Binder mutations against a GGDEF domain-containing protein

The target was a GGDEF domain-containing protein from Bacillaceae.

Target sequence: MKIYDEGIFLSHLELEIAKSKRFGYPFSLLVIKAVNPQSHTIALLNSILTANYRSTDLLAQLDNNTYVVLLNGTDEENAQKYLSRLIRKAVSENEIPIVAAITGFEEEDTKNKIMERLMEKMK

Starting minibinder: SKEKVIALLEAGIQNVKNGFFEVNEFVLRKAIEYLDSKGIDGFKEFAENVEKYSDKKLVEIFKYLKKLVEEAQ

Predicted structure:
Amino acid sequence: MKIYDEGIFLSHLELEIAKSKRFGYPFSLLVIKAVNPQSHTIALLNSILTANYRSTDLLAQLDNNTYVVLLNGTDEENAQKYLSRLIRKAVSENEIPIVAAITGFEEEDTKNKIMERLMEKMK
Amino acid sequence: SKEKVIALLEAGIQNVKNGFFEVNEFVLRKAIEYLDSKGIDGFKEFAENVEKYSDKKLVEIFKYLKKLVEEAQ
């Protein structure tokens, strides 16, 4: 399983926005940030994320402790359920302190708008 | 450790604000266990009643416990 860089993620996000505007398919973005991580904590989080994302999803890393996931064909309600399970695996099962947020695609979104809306929830 | 419990509480505050509640009892119990190990008890009911609190009250509880953990020994 691969964790992609930000450039690949943003390119896919632009394509997904165009597809969703044209065909009406939903998608959602997740962000996950480790709080005060150690290197071994990041390695464990990588394993949890790569073991729990679907082949149609795109997992990328924005920096050493911040990850984004594009959930293809997934509305915000189902993205919420997915992220809740992931938080339980990281925090309750592995004691990894993480913060998370989601946003569903909105018709007026650009790449910059949806990313700004998502990342504002992490402030 | 002290630092991990503080990080769990900080993450918990933001996660409640973001609408994620599944780990609140776990975070409360970790904080309460740490405080109990320092001779500071009386908070067990926070974990027992976690589902009864509003989001605002939970954030207040997390902040209060964080302060106690930071000040413990």

All structures and binding effects described here came from computation, and none was measured.

The first variant combined L8V, N18T and F20L, and its predicted affinity was far lower than the starting design's. Binder L8 had rested on target P97, N18 had hydrogen-bonded to the target backbone at A100 and K121, and F20 had lain against target Q80, L83, I87, A100 and I102. Smaller side chains may have fallen short of these partners, but no reliable bound structure emerged.

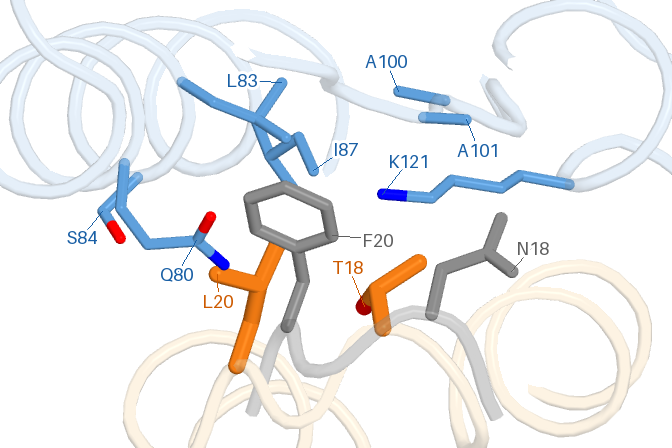
F20L and N18T near target Q80, I87, A100 and K121, with old side chains gray, new ones orange and target residues blue. Here and below, any dashes link polar atoms that lie close in one sampled model; a bond that most other predictions lack is treated as absent in the text.

A7V, Q14W and N15V together were predicted to weaken binding greatly, and the binder could not be placed with certainty. Its Q14 had hydrogen-bonded to the backbone of target K121, and its N15 to that of I98 and A100. Amide side chains suit exposed backbone because they both donate and accept hydrogen bonds, whereas a valine side chain does neither.

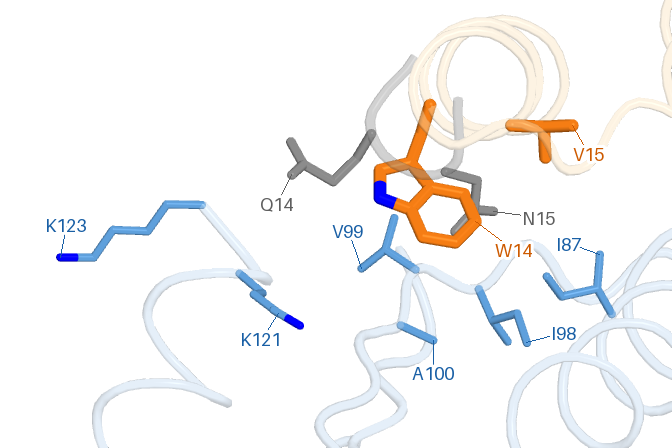
Q14W and N15V beside target I98, A100 and K121.

For A11L, G19A and E22R, the predicted effect was strongly negative. Binder A11 had sat against target P97, the G19 backbone had hydrogen-bonded to target Q80, and E22 had touched target S84. Leucine may have crowded the proline, or alanine strained the loop, though no dependable model of the complex showed which.

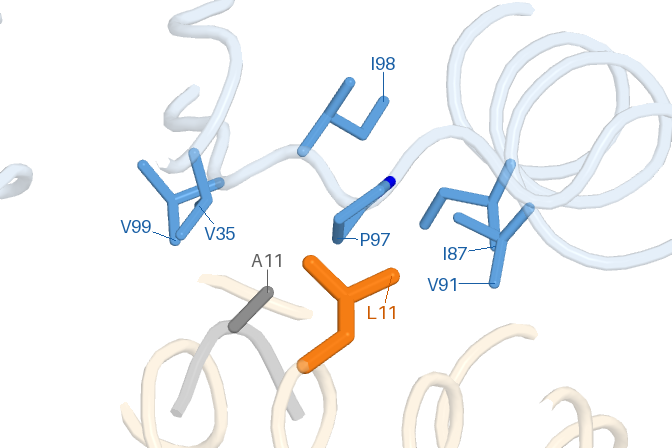
A11L among target V35, P97 and I98.

With A11S, Q14F and F20D, predicted affinity was about unchanged. Binder S11 stayed on target P97 and added a hydrogen bond to the I98 backbone, while F14 lay against target V99 and M122. D20 exchanged the ring's broad contact for a salt bridge with target R88. Binder N18 left the target backbone for Q80, so a rearranged interface apparently balanced the losses.

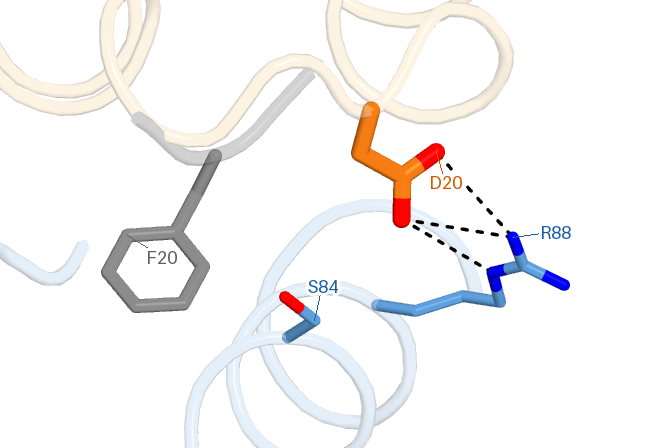
F20D with target S84 and R88, the old binder overlaid on the new pose.

The combination of K4A, F20H and E22W was predicted to weaken binding severely and gave no trustworthy binding geometry. It removed the salt bridge from binder K4 to target E95, put a more polar ring where F20 had met target L83, I87 and I102, and added bulk by target S84. Any of these could have contributed.

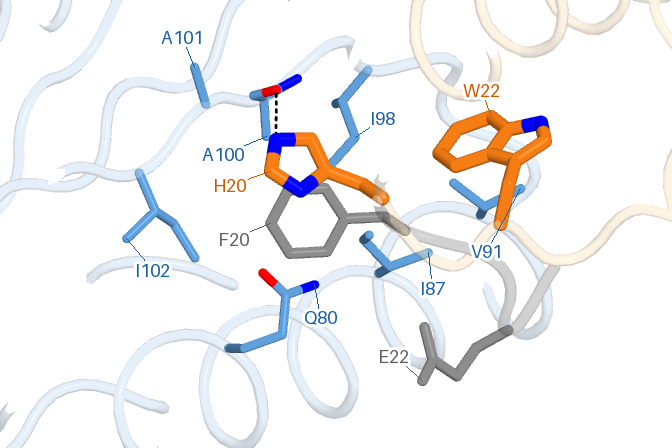
F20H and E22W near target Q80, I87 and I102.

Predicted affinity fell steeply with K4L, A11F and F26N. Binder F26, in the second helix, had covered target V91, S92 and E95, a surface that a small polar asparagine would probably cover poorly. Phenylalanine may also have been too large for the place of binder A11 against target P97. The complex was too uncertain to confirm either idea.

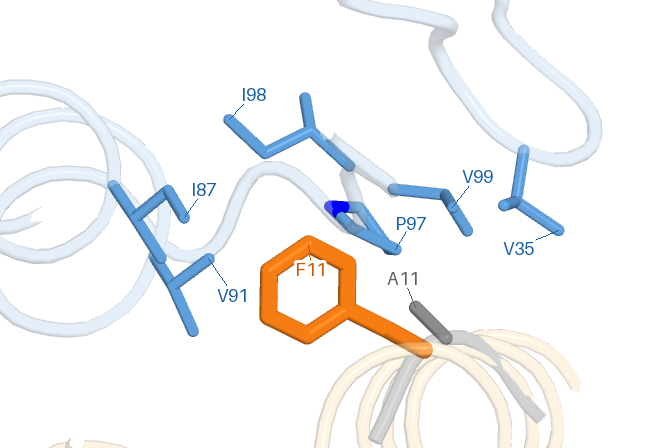
A11F near target V35, P97 and I98, the variant overlaid on the earlier design's pose.

K4L, E22D and F43L had a positive predicted effect, and this variant became the working design. Binder L4 gave up the salt bridge with target E95 for close contact with E95 and P97. In the loop, D22 hydrogen-bonded to target S84 and formed a salt bridge with R88, suggesting that the shorter acid held its carboxylate where both could reach it. Binder L43, in the third helix, made no persistent target contact. The gain belonged to the set, but it showed that K4L alone did not explain the preceding loss.

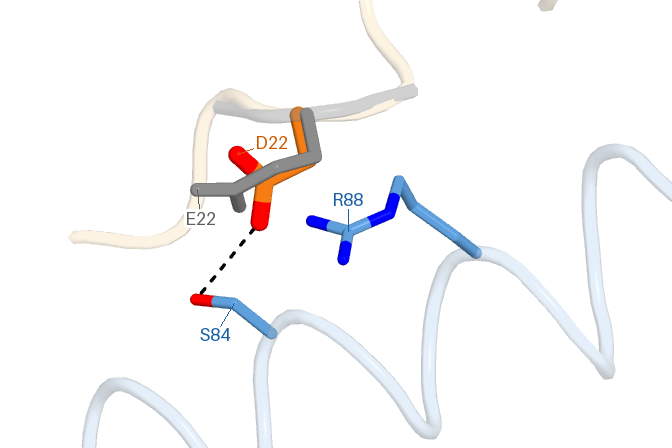
E22D beside target S84 and R88.

Adding E10I, A11V and N18D to the working design made predicted affinity much lower. Binder I10 only grazed target V35, while V11 touched V35, P97 and I98. D18, whose carboxylate cannot donate hydrogen bonds, lost the links to the target backbone, as did binder Q14 and N15. The larger residue at binder position 11 may have held the first helix away from the target strand.

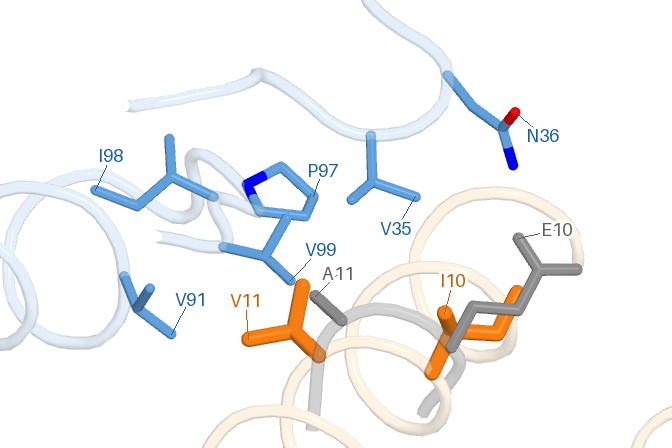
A11V and E10I near target V35, N36, P97 and I98.

The next variant carried N15V, F20W and F26L and was predicted to weaken binding sharply. No convincing complex was obtained. It removed the binder amide that bonded to target I98 and A100, enlarged the ring by target L83 and I87, and replaced the ring on target V91. All the new residues were hydrophobic, so that property alone appeared insufficient.

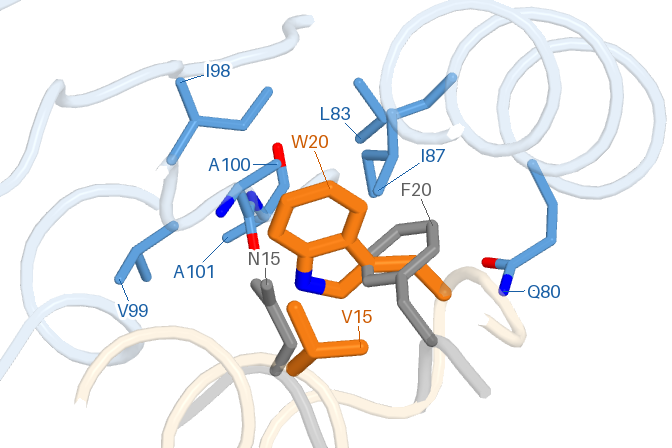
F20W and N15V near target L83, I87 and A100, the variant overlaid on the earlier design's pose.

A11S, N15I and F20D left predicted affinity essentially level, and the working design was retained. Again binder S11 bonded to the target I98 backbone and D20 paired with target R88. Binder I15 traded its backbone bonds for contact with target I87, while Q14 found the backbone of target A100 and M122. N15 and F20 therefore seemed replaceable when other groups formed compensating bonds.

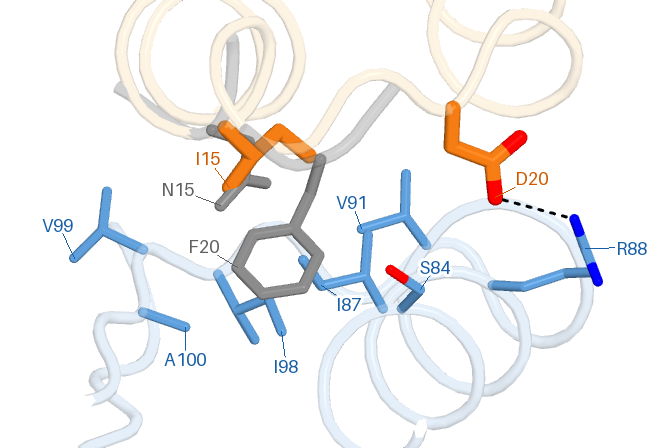
F20D and N15I near target I87, R88 and I98, the old binder overlaid on the new pose.

The loop mutations F20Q, D22S and V23W had a large negative predicted effect. Binder Q20 hydrogen-bonded to target Q80 and touched L83, but no longer covered I87, A100 or I102. S22 lost the bonds to target S84 and R88, and W23 kept target I87 and V91 but not R88. The loop seemed to have surrendered both nonpolar contact and charge pairing for little return.

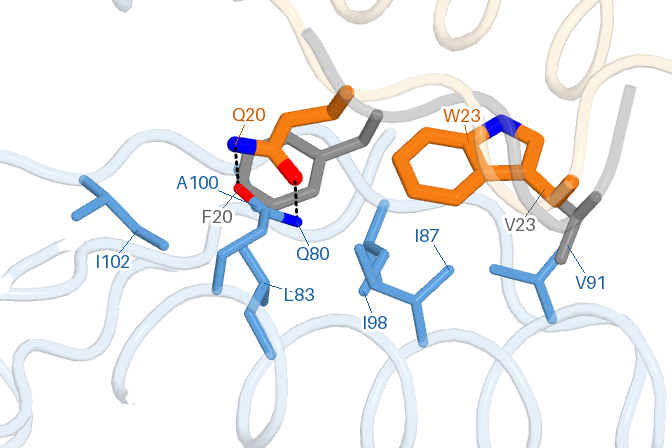
F20Q and V23W among target Q80, L83, I87 and V91.

A7K, N15W and F26N lowered predicted affinity drastically, leaving the binding mode unresolved. Binder A7 had fitted against target V35 and P97, a nonpolar site probably ill suited to a long, charged lysine. The variant also lacked the binder's N15 amide for the target backbone and its F26 ring for target V91.

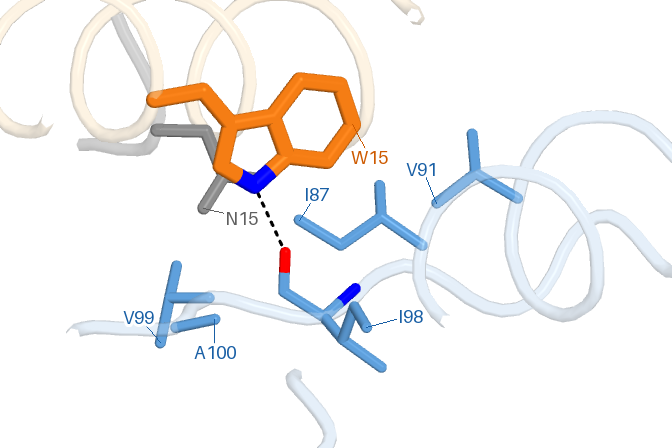
N15W near target I87, I98 and A100.

With A7V, A11V and N18D, the predicted effect was again heavily negative. The two binder alanines lay one helical turn apart, both facing target P97, and branched side chains may have prevented that close approach. N18D also removed a donor for the target backbone. Without a credible bound structure, these remained inferences.

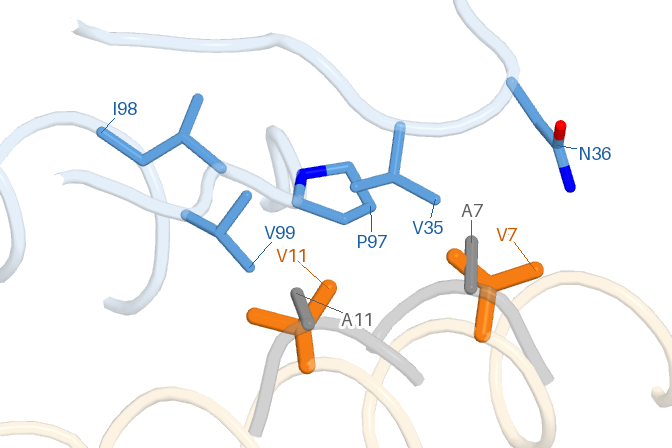
A11V and A7V beside target V35 and P97.

A11S, Q14N and N18Y were predicted to weaken binding. Binder S11 bonded to the target I98 backbone, and the shorter N14 bonded to that of A100 instead of K121 and K123. Y18 exchanged backbone bonds for contact with target Q80, L83 and A100, while binder G19 and F20 lost Q80. The tyrosine may have displaced the neighbouring loop.

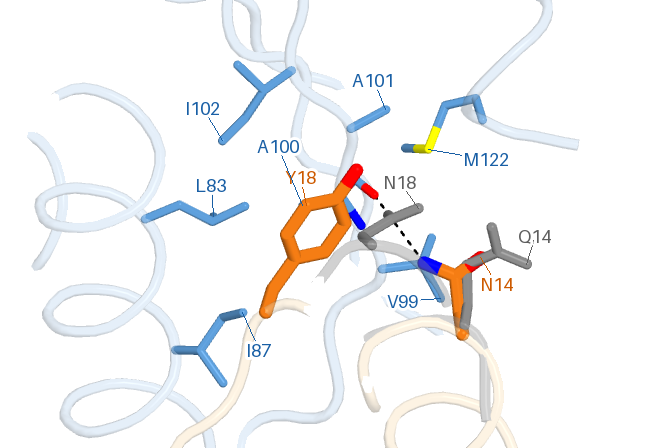
N18Y and Q14N near target L83, V99 and A100, the old binder overlaid on the new pose.

Predicted affinity was far lower for L4F, Q14W and V27M, and no well-defined complex resulted. Binder L4 had lain on target E95 and P97, Q14 had touched target V99 and bonded to nearby backbone, and V27 had merely brushed target V91. Each replacement was larger, but crowding was an uncertain explanation, since phenylalanine had been tolerated at binder position 14 in another combination.

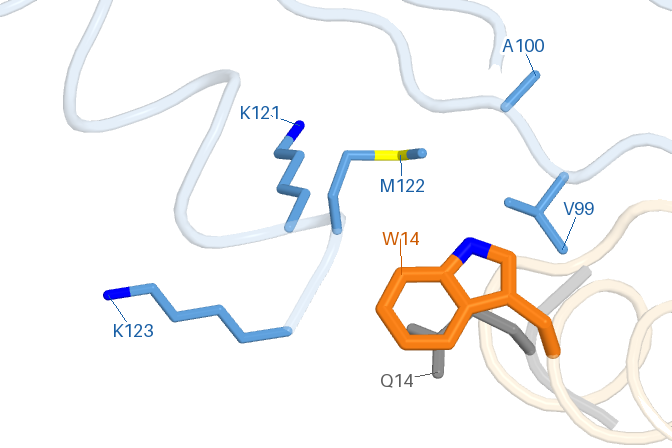
Q14W beside target V99, K121, M122 and K123.

N15S, D22E and F26Y produced a large drop in predicted affinity. Binder S15 scarcely reached target I98 and lost the backbone bonds. E22 kept the salt bridge to target R88 but not the hydrogen bond to S84. Y26 preserved the ring's contacts and added a hydrogen bond to target E95, which apparently could not offset the losses.

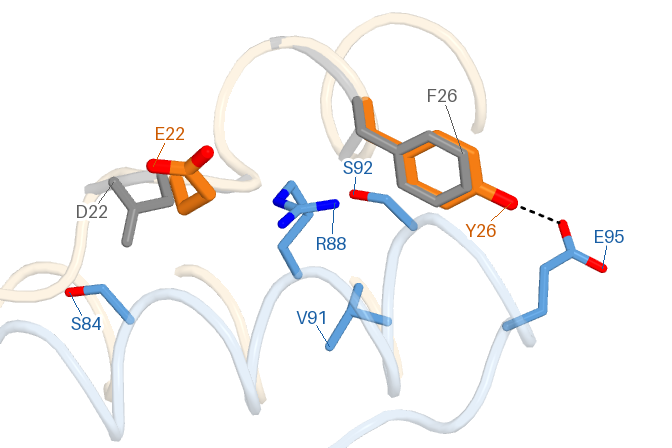
F26Y and D22E near target S84, R88, V91 and E95.

F46Y, V50A and D55P were predicted to strengthen binding, and all three entered the working design. These positions, in the binder's third and fourth helices, had no lasting target contact before or after, and binder F20 even lost touch with target A100. The contacts did not explain the gain, although an effect on the binder's own fold was possible.

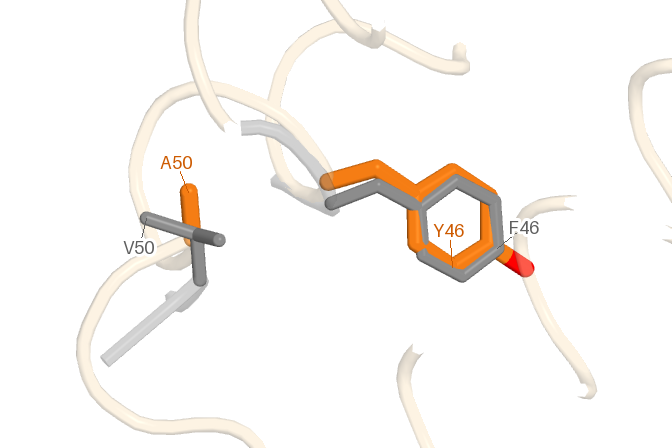
F46Y and V50A, with no target residue close enough to draw.

For V16T, K44E and E51D, the predicted effect was about neutral, and they were not carried forward. Binder position 16 in the first helix and positions 44 and 51 in the third made no sustained contact with the target, which may explain why even a charge reversal mattered little.

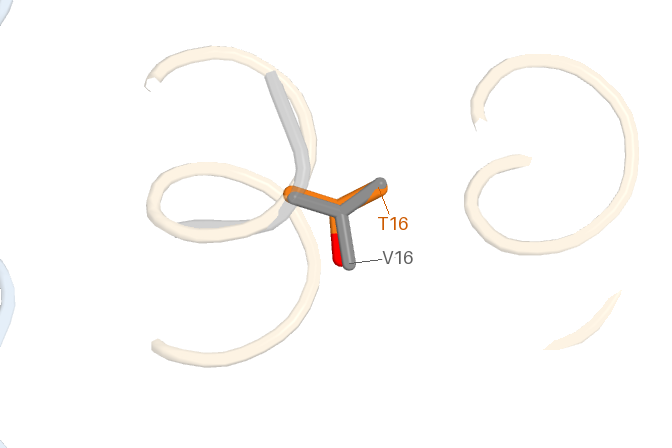
V16T, with no target residue near enough to draw.

A11S, N18Y and D22E had a strongly negative predicted effect. Binder S11 touched target P97 without bonding to I98. Y18 moved to target Q80, L83 and S84, abandoning the A100 and K121 backbone, and binder Q14 and G19 lost their hydrogen bonds too. E22 formed neither of the aspartate's bonds to target S84 and R88, consistent with a need for the shorter acid.

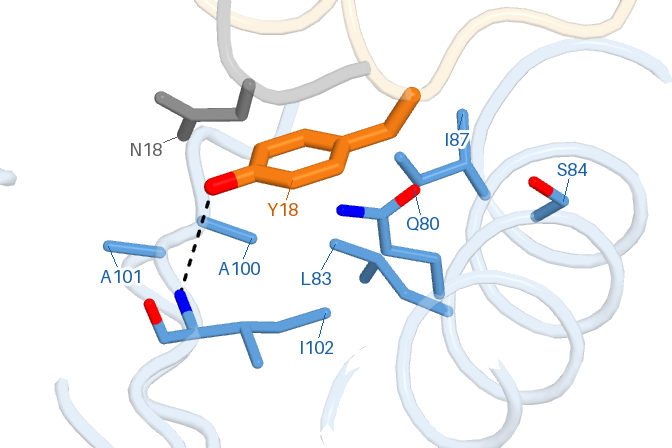
N18Y near target Q80, L83 and S84, the old binder overlaid on the new pose.

The best design overall carried K4L, E22D, F43L, F46Y, V50A and D55P. Its predicted affinity was far higher than the starting design's, and its interface was modelled with confidence.

Final sequence: SKELVIALLEAGIQNVKNGFFDVNEFVLRKAIEYLDSKGIDGLKEYAENAEKYSPKKLVEIFKYLKKLVEEAQ

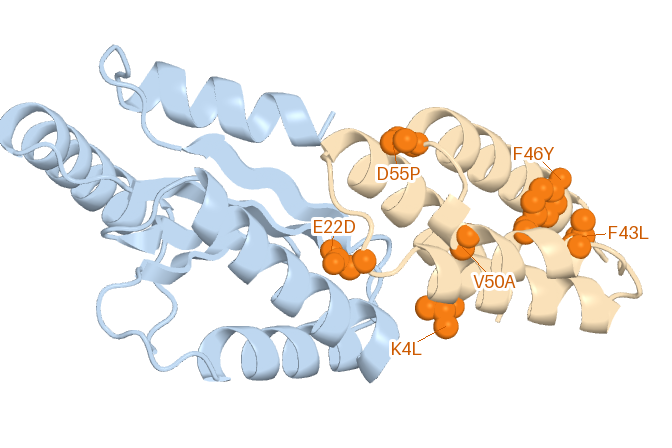
The whole final complex, with the target pale blue, the binder pale orange and side chains that differ from the start as orange spheres.

Because mutations came in groups, the preferences at single positions were inferred. Along the binder's first helix, the predictions favored leucine at 4 and 8 and small residues at 7 and 11, gathered around target P97. Serine was sometimes tolerated at 11, but anything larger than alanine at 7, or than serine at 11, accompanied large losses. They also favored the amides of binder Q14, N15 and N18 for the target backbone at I98, A100 and K121. Every variant that replaced N18 had lower predicted affinity.

In the binder's loop, the predictions favored G19 beside target Q80, phenylalanine at 20 against target L83, I87 and I102, aspartate at 22 for target S84 and R88, and valine at 23 against target I87 and V91. Aspartate at 20 only broke even, alongside A11S in a rearranged interface. In the second helix they favored F26 over target V91, S92 and E95, with K30, never varied, pairing with E95. The changes to avoid were added bulk near target P97, lost backbone hydrogen bonds with nothing to replace them, and a longer or uncharged side chain at binder position 22.